# Single replacements in a minibinder against a transposase

The target is a transposase, or possibly one domain of it: MNGQINGHAIFENVRRYRGIASLYRQTAAFRPGQSWSLLEQAKDWEERALAELESYFASRADYTARLAA

The starting design is a helical minibinder of 87 residues: MKSEEEIELEEKLLEEELEMNLLMLEVIKLARKSGSGDLYERLLPLVELAFRFYETSDIEEKLEIIKEYVELGKKLVEAFRKEIEEQ

Co-folded model of the target and the binder:
């Protein structure tokens, strides 16, 4: 069915992006001269994961609202 | 062939799913505004409940998951709103 989003793939992407962000945060603790840049990278990956979740649930809300109409 | 009761349950479930999805979007919106660290750790239990909702085909299990989901989601909304007000 068109418009159905694979939640499993989205959840795996969210886990992966969170893991990358965690790695940047850990690296920043060991490299104080680069800490600001590494923490900015971590924030970017965390936002990417949030964007994935937001897009998924917005699509599900739109799809569900059309079915309920 | 579906009975009238099955159709009504399916319509109720569709409405509950819509509310579930809108609640998640509200939680994400408030989490961003709060500036809280570890946003993912706080959202993960809610995301996992949503995942279980879509993985099961048992209507009664779906309704039970929604009860847990709504309870947790409302607690997260309240917590994030308080944190925003305390900024």
């Amino acid at each position: 069915m068109n418009g159905q989003i694979n939640g499993h793939a989205i959840f795996e992407n969210v886990r992966r992006y969170r893991g990358i962000a965690s790695l940047y945060r850990q690296t920043a603790a060991f490299r104080p001269g680069q800490s600001w840049s590494l923490l900015e990278q971590a924030k970017d990956w965390e936002e990417r994961a949030l964007a994935e979740l937001e897009s998924y649930f917005a699509s599900r809300a739109d799809y569900t609202a059309r079915l309920a109409a | 062939m579906k009975s009238e009761e099955e159709i009504e349950l399916e319509e109720k479930l569709l409405e509950e799913e819509l509310e579930m999805n809108l609640l998640m979007l509200e939680v994400i919106k408030l989490a961003r505004k709060s500036g809280s660290g570890d946003l993912y750790e706080r959202l993960l239990p809610l995301v996992e409940l949503a995942f279980r909702f879509y993985e099961t085909s048992d209507i009664e299990e779906k309704l039970e998951i929604i009860k847990e989901y709504v309870e947790l989601g409302k607690k997260l909304v309240e917590a994030f709103r308080k944190e925003i007000e305390e900024q």

The site lies along the target's helices. It offers nonpolar side chains such as Phe11, Leu50, Leu53 and Phe57, a stretch of mostly small residues from Ala61 to Ala68, and a number of arginines and glutamates. In the starting design, the binder's first helix runs along the target from Glu47 to Ala68, while its second helix meets target residues including Phe11, Glu46 and Tyr56.

All structures and binding outcomes here are computed, and none comes from an assay. Each variant makes one replacement in the template, meaning the best design so far, and is compared with it.

## Glu48Asp

Binder Glu48, in the second helix, has no lasting contact with the target. Does shortening it to aspartate improve binding, or is it a liability?

Prediction: Neither; it's about neutral. Asp48 forms a salt bridge with target Arg18, but the attraction may only just repay the cost of drawing both charges out of water. The template keeps Glu48.

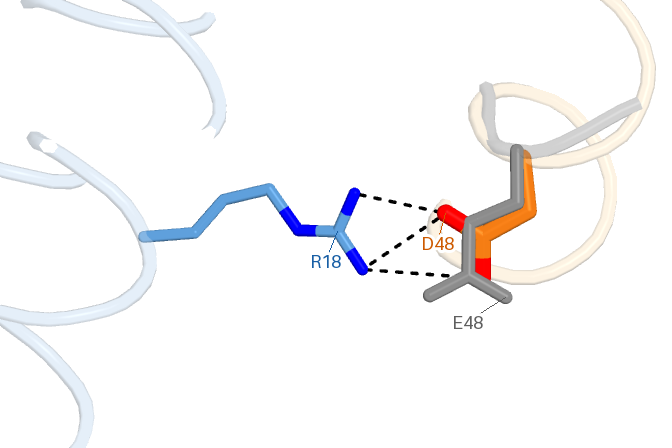
Glu48Asp beside target Arg18, with the old binder laid onto the new pose, the old side chain gray, the new one orange and the target blue. In every panel, a dashed line is a polar contact in that particular model; some don't hold up in repeat predictions, and the text doesn't count them.

## Leu43Met

Binder Leu43, in the second helix, only grazes target Leu50. Is binding gained or reduced with methionine here?

Prediction: Gained. Met43 rests against target Leu50, and its longer, more flexible chain probably spans a gap that branched leucine leaves open. Leu43Met joins the template.

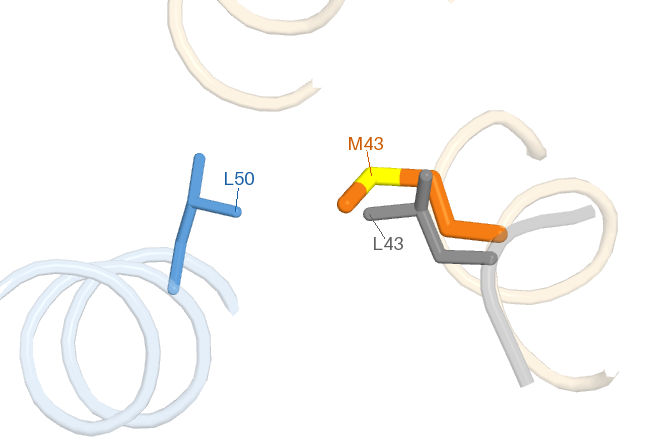
Leu43Met beside target Leu50.

## Leu14Val

Binder Leu14, in the first helix, lies against target Thr64 and Leu67. Would the smaller valine be a gain or a loss for binding?

Prediction: Neither one. Val14 touches target Leu67 and Ala68, so the contact shifts along the helix, apparently in an even trade. The template keeps Leu14.

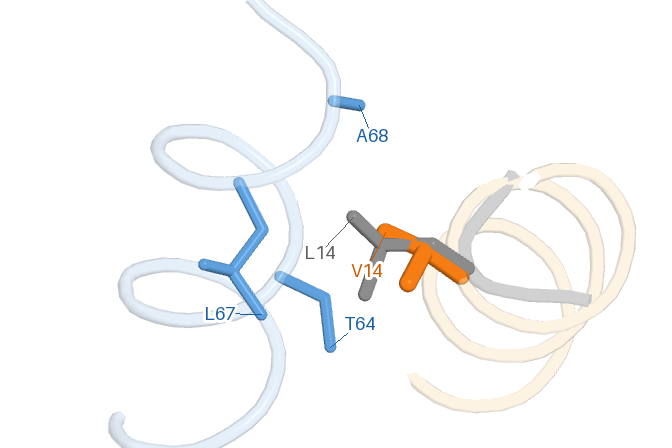
Leu14Val with target Thr64, Leu67 and Ala68.

## Tyr40Asn

Binder Tyr40, in the second helix, contacts target Arg18, Glu46 and Leu50 and hydrogen-bonds to the backbone of Glu46. Determine whether binding rises after replacement with asparagine.

Prediction: No, it stays roughly flat. Asn40 retains only the contact with target Arg18, which suggests that the tyrosine's ring and hydrogen bond bring little net benefit. The template is unchanged.

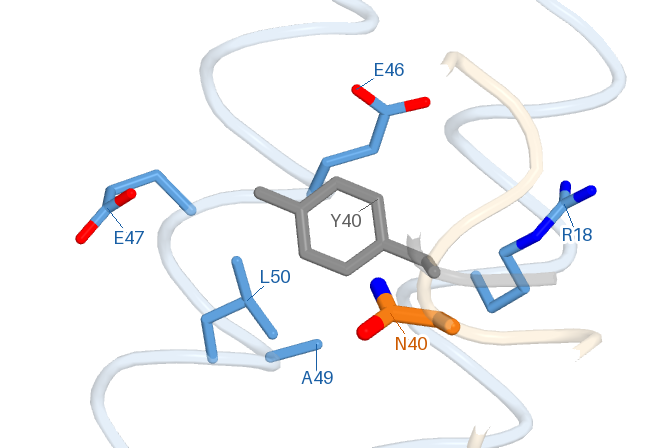
Tyr40Asn with target Arg18, Glu46, Glu47, Ala49 and Leu50.

## Leu18Phe

Binder Leu18, in the first helix, sits against target Ala61, Thr64 and Ala65. How is the thermodynamic favourability of binding affected by phenylalanine here?

Prediction: It goes down. Phe18 touches the same target residues, so the contacts alone do not explain the drop. A broad, rigid ring may fit this patch of small side chains less comfortably than leucine does. Leu18 stays.

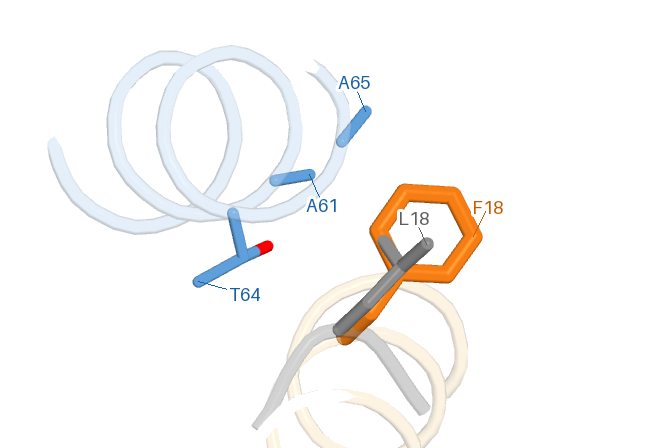
Leu18Phe with target Ala61, Thr64 and Ala65.

## Phe51Asp

Binder Phe51, in the second helix, meets the rings of target Phe11 and Tyr56. Is a variant with aspartate here something I'd regret ordering, binding-wise?

Prediction: No, it improves modelled binding. Asp51 gives up target Tyr56, still touches Phe11 and forms a salt bridge with Arg15. Binder Ala50 and Tyr54 also come against target Phe11, while binder Arg32 loses its contact with target Leu50.

The gain probably reflects the new charge pair, a closer seating of the second helix around target Phe11, or both. Phe51Asp joins Leu43Met in the template.

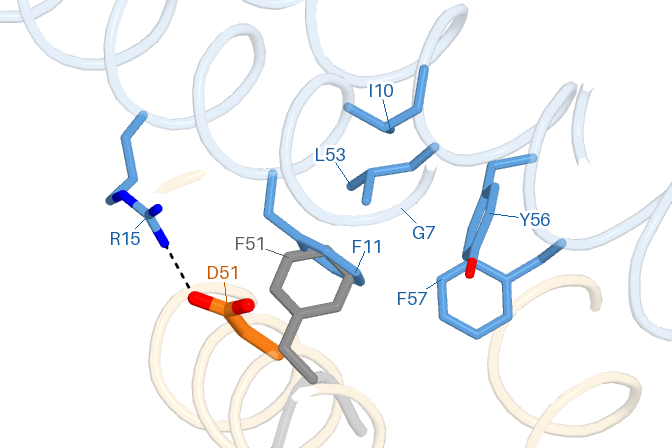
Phe51Asp among target residues including Phe11, Arg15 and Tyr56.

## Lys2Met

Binder Lys2 sits in the loop at the start of the chain and makes no persistent contact with the target. Does methionine here improve binding, or is it a liability?

Prediction: Neither; it's essentially neutral. Met2 also stays clear of the target, and the position is presumably too remote for its charge to matter. The template keeps Lys2.

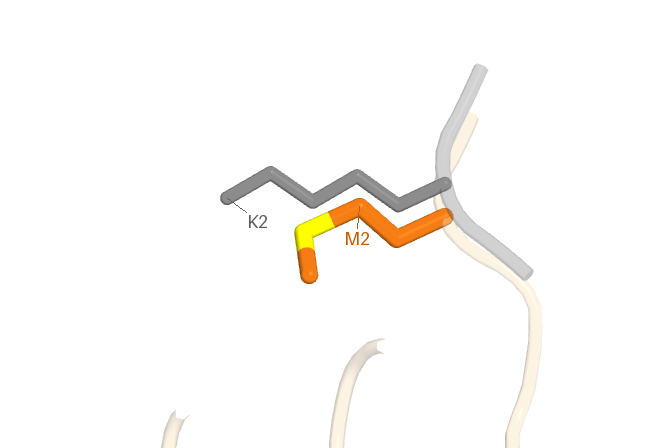
Lys2Met, with no target residue near enough to be drawn.

## Glu48Tyr

In the current template, binder Glu48 only brushes target Arg15. Is binding gained or reduced with tyrosine in its place?

Prediction: Reduced, and by a large margin. Tyr48 finds no stable partner, and binder Tyr54 loses its contact with target Arg60.

Since aspartate is tolerated here in the starting design, a negative charge near the target's arginines may matter more than the light contact suggests. The bulky ring may also disturb how the helix sits. Glu48 stays.

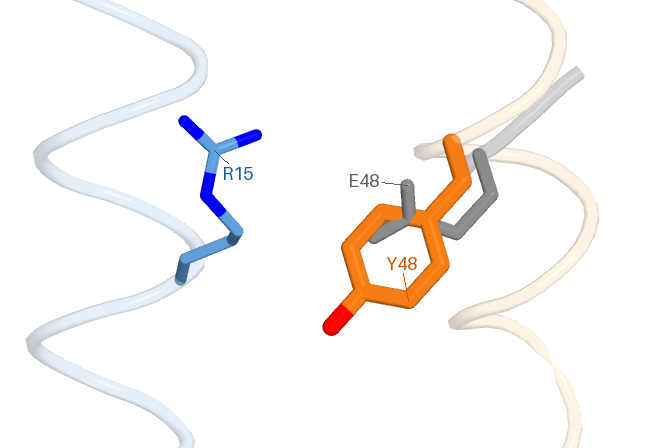
Glu48Tyr beside target Arg15.

## Glu17Asn

Binder Glu17, in the first helix, forms a salt bridge with target Arg60 and leans against Thr64. Would asparagine be a gain or a loss for binding?

Prediction: A loss. Asn17 scarcely reaches either target residue, although binder Arg32 regains contact with target Leu50. The likely cause is that a shorter, uncharged side chain cannot replace glutamate's pairing with the arginine. The template keeps Glu17.

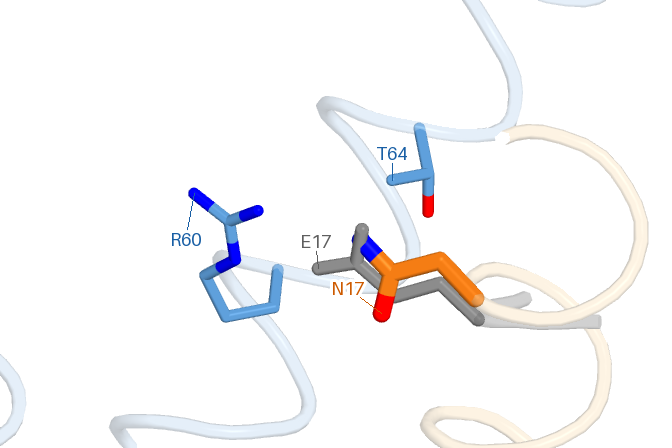
Glu17Asn with target Arg60 and Thr64.

## Glu17Asp

Binder Glu17 again starts out paired with target Arg60 and touching Thr64. Aspartate has the same charge on a chain one carbon shorter. Determine whether binding rises after this replacement.

Prediction: No, it falls sharply. Asp17 keeps the salt bridge and the Thr64 contact, but binder Asn21 loses its hydrogen bond to target Thr64.

The shorter acid may reach the arginine only by pulling the neighbouring interface out of position. That would fit its faring worse than asparagine, which is similarly short but forms no salt bridge. Glu17 stays.

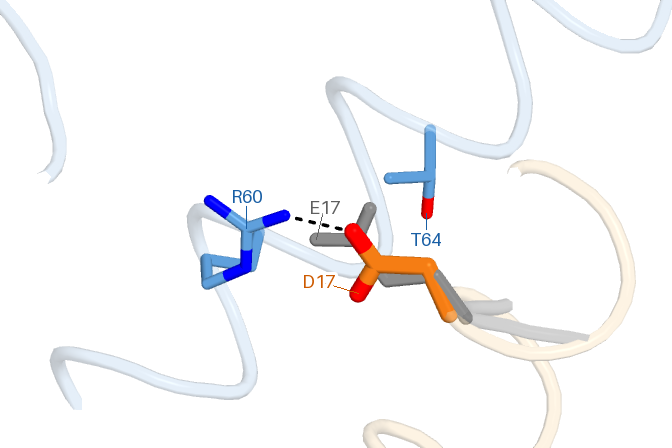
Glu17Asp with target Arg60 and Thr64.

## Leu14Thr

Binder Leu14 now lies against target Thr64, Leu67 and Ala68. How is the thermodynamic favourability of binding affected by threonine here?

Prediction: It goes up. Thr14 touches the same target residues, so the contacts leave the gain unexplained. Valine, similar in shape, is neutral in an earlier template, so smaller size alone seems insufficient; perhaps the hydroxyl suits a partly exposed end of the interface. Leu14Thr joins the template.

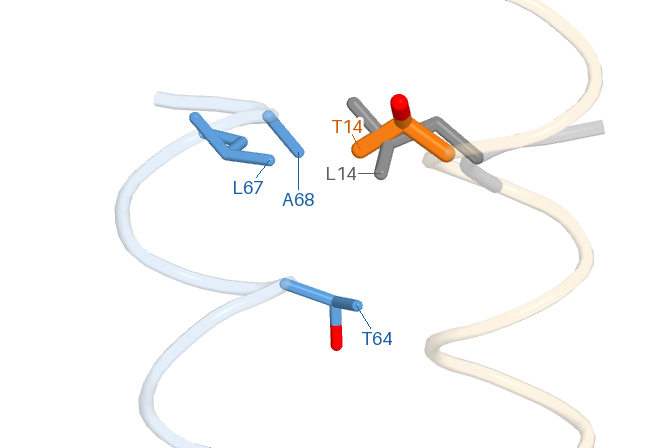
Leu14Thr with target Thr64, Leu67 and Ala68.

## Glu17Pro

In the updated template, binder Glu17 still bridges to target Arg60 and touches Thr64. Is a variant with proline here something I'd regret ordering, binding-wise?

Prediction: Probably; computed binding gets much worse. Pro17 has no salt bridge and only skims target Thr64. The binder also loses the hydrogen bond from Asn21 to target Thr64, the salt bridge from Glu48 to target Arg15 and the contact of Ala50 with target Phe11.

New contacts appear, with binder Leu44 against target Phe11, binder Val47 against target Phe57 and binder Asp51 hydrogen-bonded to the backbone of target Gly7, but they evidently do not compensate. Proline removes the charge and lacks the backbone NH that a helix uses, so it probably distorts the first helix and shifts the whole binder. Glu17 stays.

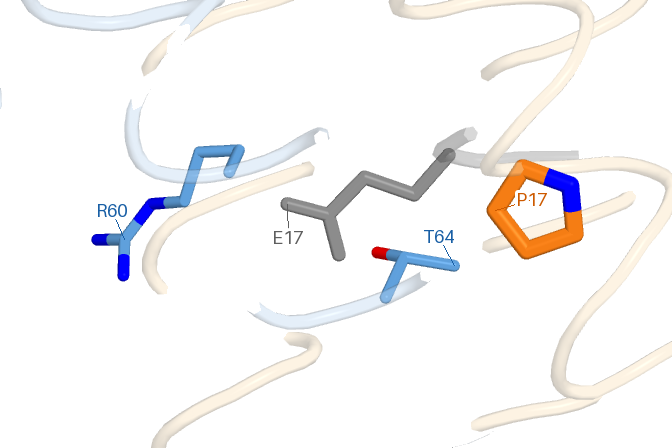
Glu17Pro with target Arg60 and Thr64.

## Tyr40Leu

Binder Tyr40 now contacts target Arg18 and Glu46, and its backbone hydrogen-bonds to Glu46. Does leucine here improve binding, or is it a liability?

Prediction: It improves binding. Leu40 still touches target Arg18 and Glu46 and adds Ala49, though the hydrogen bond from this position is gone.

A compact nonpolar side chain probably nestles better against the alanine and the carbon stems of the charged residues. This fits the neutral outcome with asparagine, which is also smaller than tyrosine but polar. Tyr40Leu joins the template.

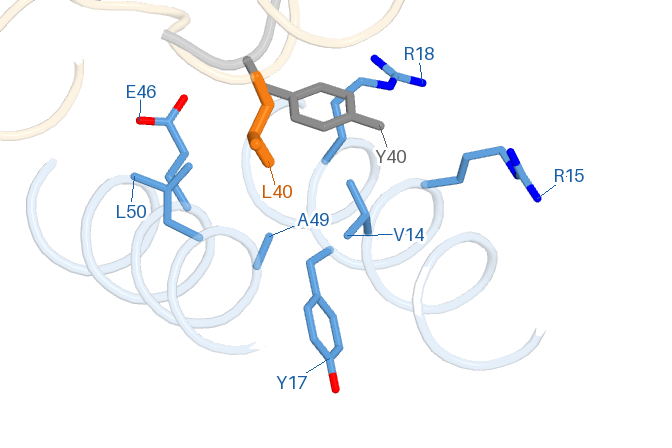
Tyr40Leu among target residues including Arg18, Glu46 and Ala49.

## Ala50Val

Binder Ala50, in the second helix, sits against target Phe11 and Phe57. Is binding gained or reduced with the larger valine?

Prediction: Neither; it's about unchanged. Val50 touches the same rings. Binder Leu18 picks up target Thr64 and binder Leu39 picks up target Leu50, while binder Tyr54 loses target Phe11 and Arg60. The added bulk seems to redistribute contact without improving the fit. The template keeps Ala50.

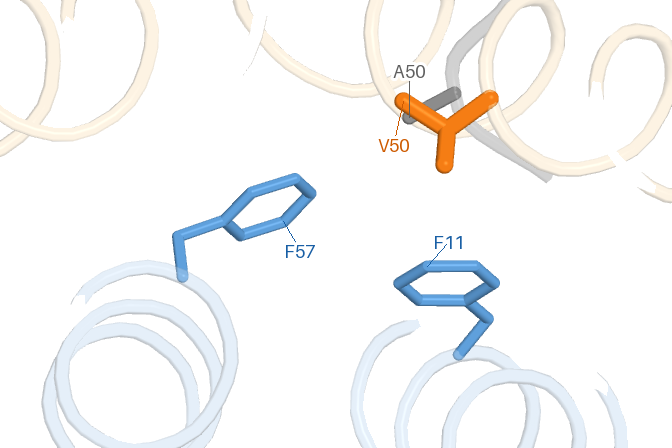
Ala50Val with target Phe11 and Phe57.

## Leu44Gln

Binder Leu44, in the second helix, makes only glancing contact with target Arg15 and Arg18. Would glutamine be a gain or a loss for binding?

Prediction: Neither one. Gln44 settles against target Arg18 with little effect, suggesting a peripheral position that accepts a polar or a nonpolar side chain. Leu44 stays.

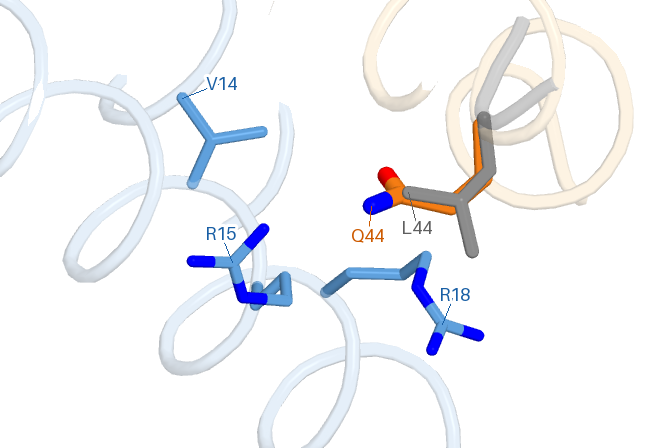
Leu44Gln with target Val14, Arg15 and Arg18.

## Leu18Lys

Binder Leu18 now rests on target Ala61 and Ala65. Determine whether binding rises after replacement with lysine.

Prediction: No, it falls. Lys18 holds no lasting contact. Nearby, binder Thr14 loses target Leu67 and Ala68, and binder Asn21 no longer rests against target Ala61, although binder Leu39 gains target Glu46 and Leu50.

The alanines offer a charge no partner, so this end of the interface probably loosens. Together with the phenylalanine variant, this suggests that both shape and nonpolar character matter here. The template keeps Leu18.

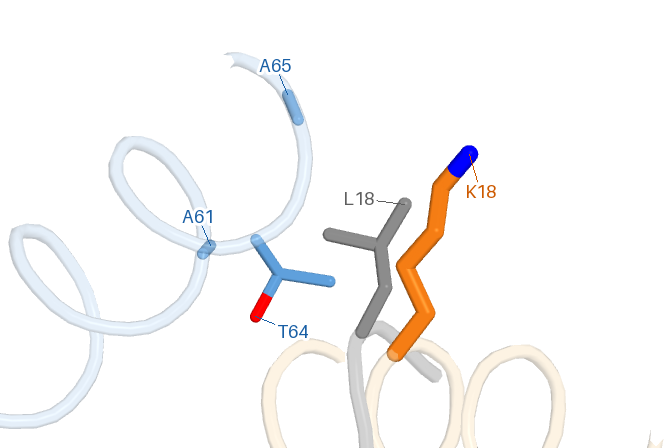
Leu18Lys with target Ala61, Thr64 and Ala65.

## Leu14Thr, Tyr40Leu, Leu43Met and Phe51Asp together

The best design carries these four replacements. It is predicted to bind far better than the starting design, and its interface is modelled with confidence.

Its sequence is: MKSEEEIELEEKLTEEELEMNLLMLEVIKLARKSGSGDLLERMLPLVELADRFYETSDIEEKLEIIKEYVELGKKLVEAFRKEIEEQ

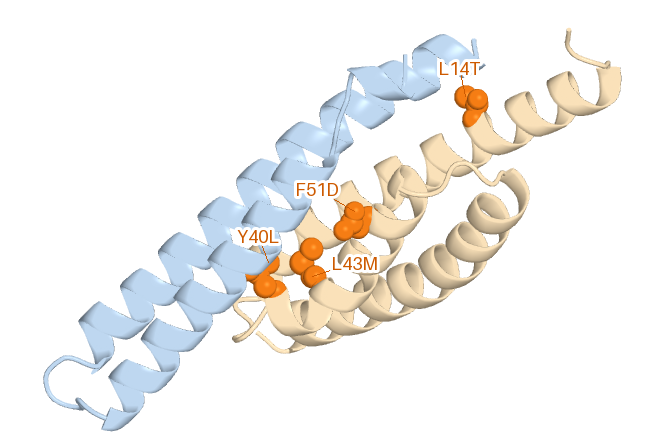
The whole final complex, with the target pale blue, the binder pale orange and the side chains that differ from the start as orange spheres.

## What this target wants from a binder

On the binder's first helix, the predictions favour glutamate at 17, with the charge and reach to pair with target Arg60, and leucine at 18 against target Ala61 and Ala65. They prefer threonine at 14, beside target Thr64, Leu67 and Ala68. Binder Asn21 supplies hydrogen bonds, Met24, Leu25 and Ile28 cover the surface around target Leu53 and Phe57, and binder Arg32 pairs with target Glu47 and Glu54, though no variant tests these positions.

On the second helix, the predictions favour aliphatic side chains that fit closely: leucine at 40 against target Ala49, and methionine at 43 against target Leu50. They also favour acids at 48 and 51, both of which pair with target Arg15 in the final model. Binder Val47, Ala50 and Tyr54 gather around target Phe11.

The predictions argue against shorter side chains or proline at binder position 17, phenylalanine or lysine at 18, and tyrosine in place of the acid at 48. The replacements tried at 2, 44 and 50 bring no expected gain. Overall, the predictions favour matching length, shape and charge to each patch, since a new contact alone does not guarantee an improvement.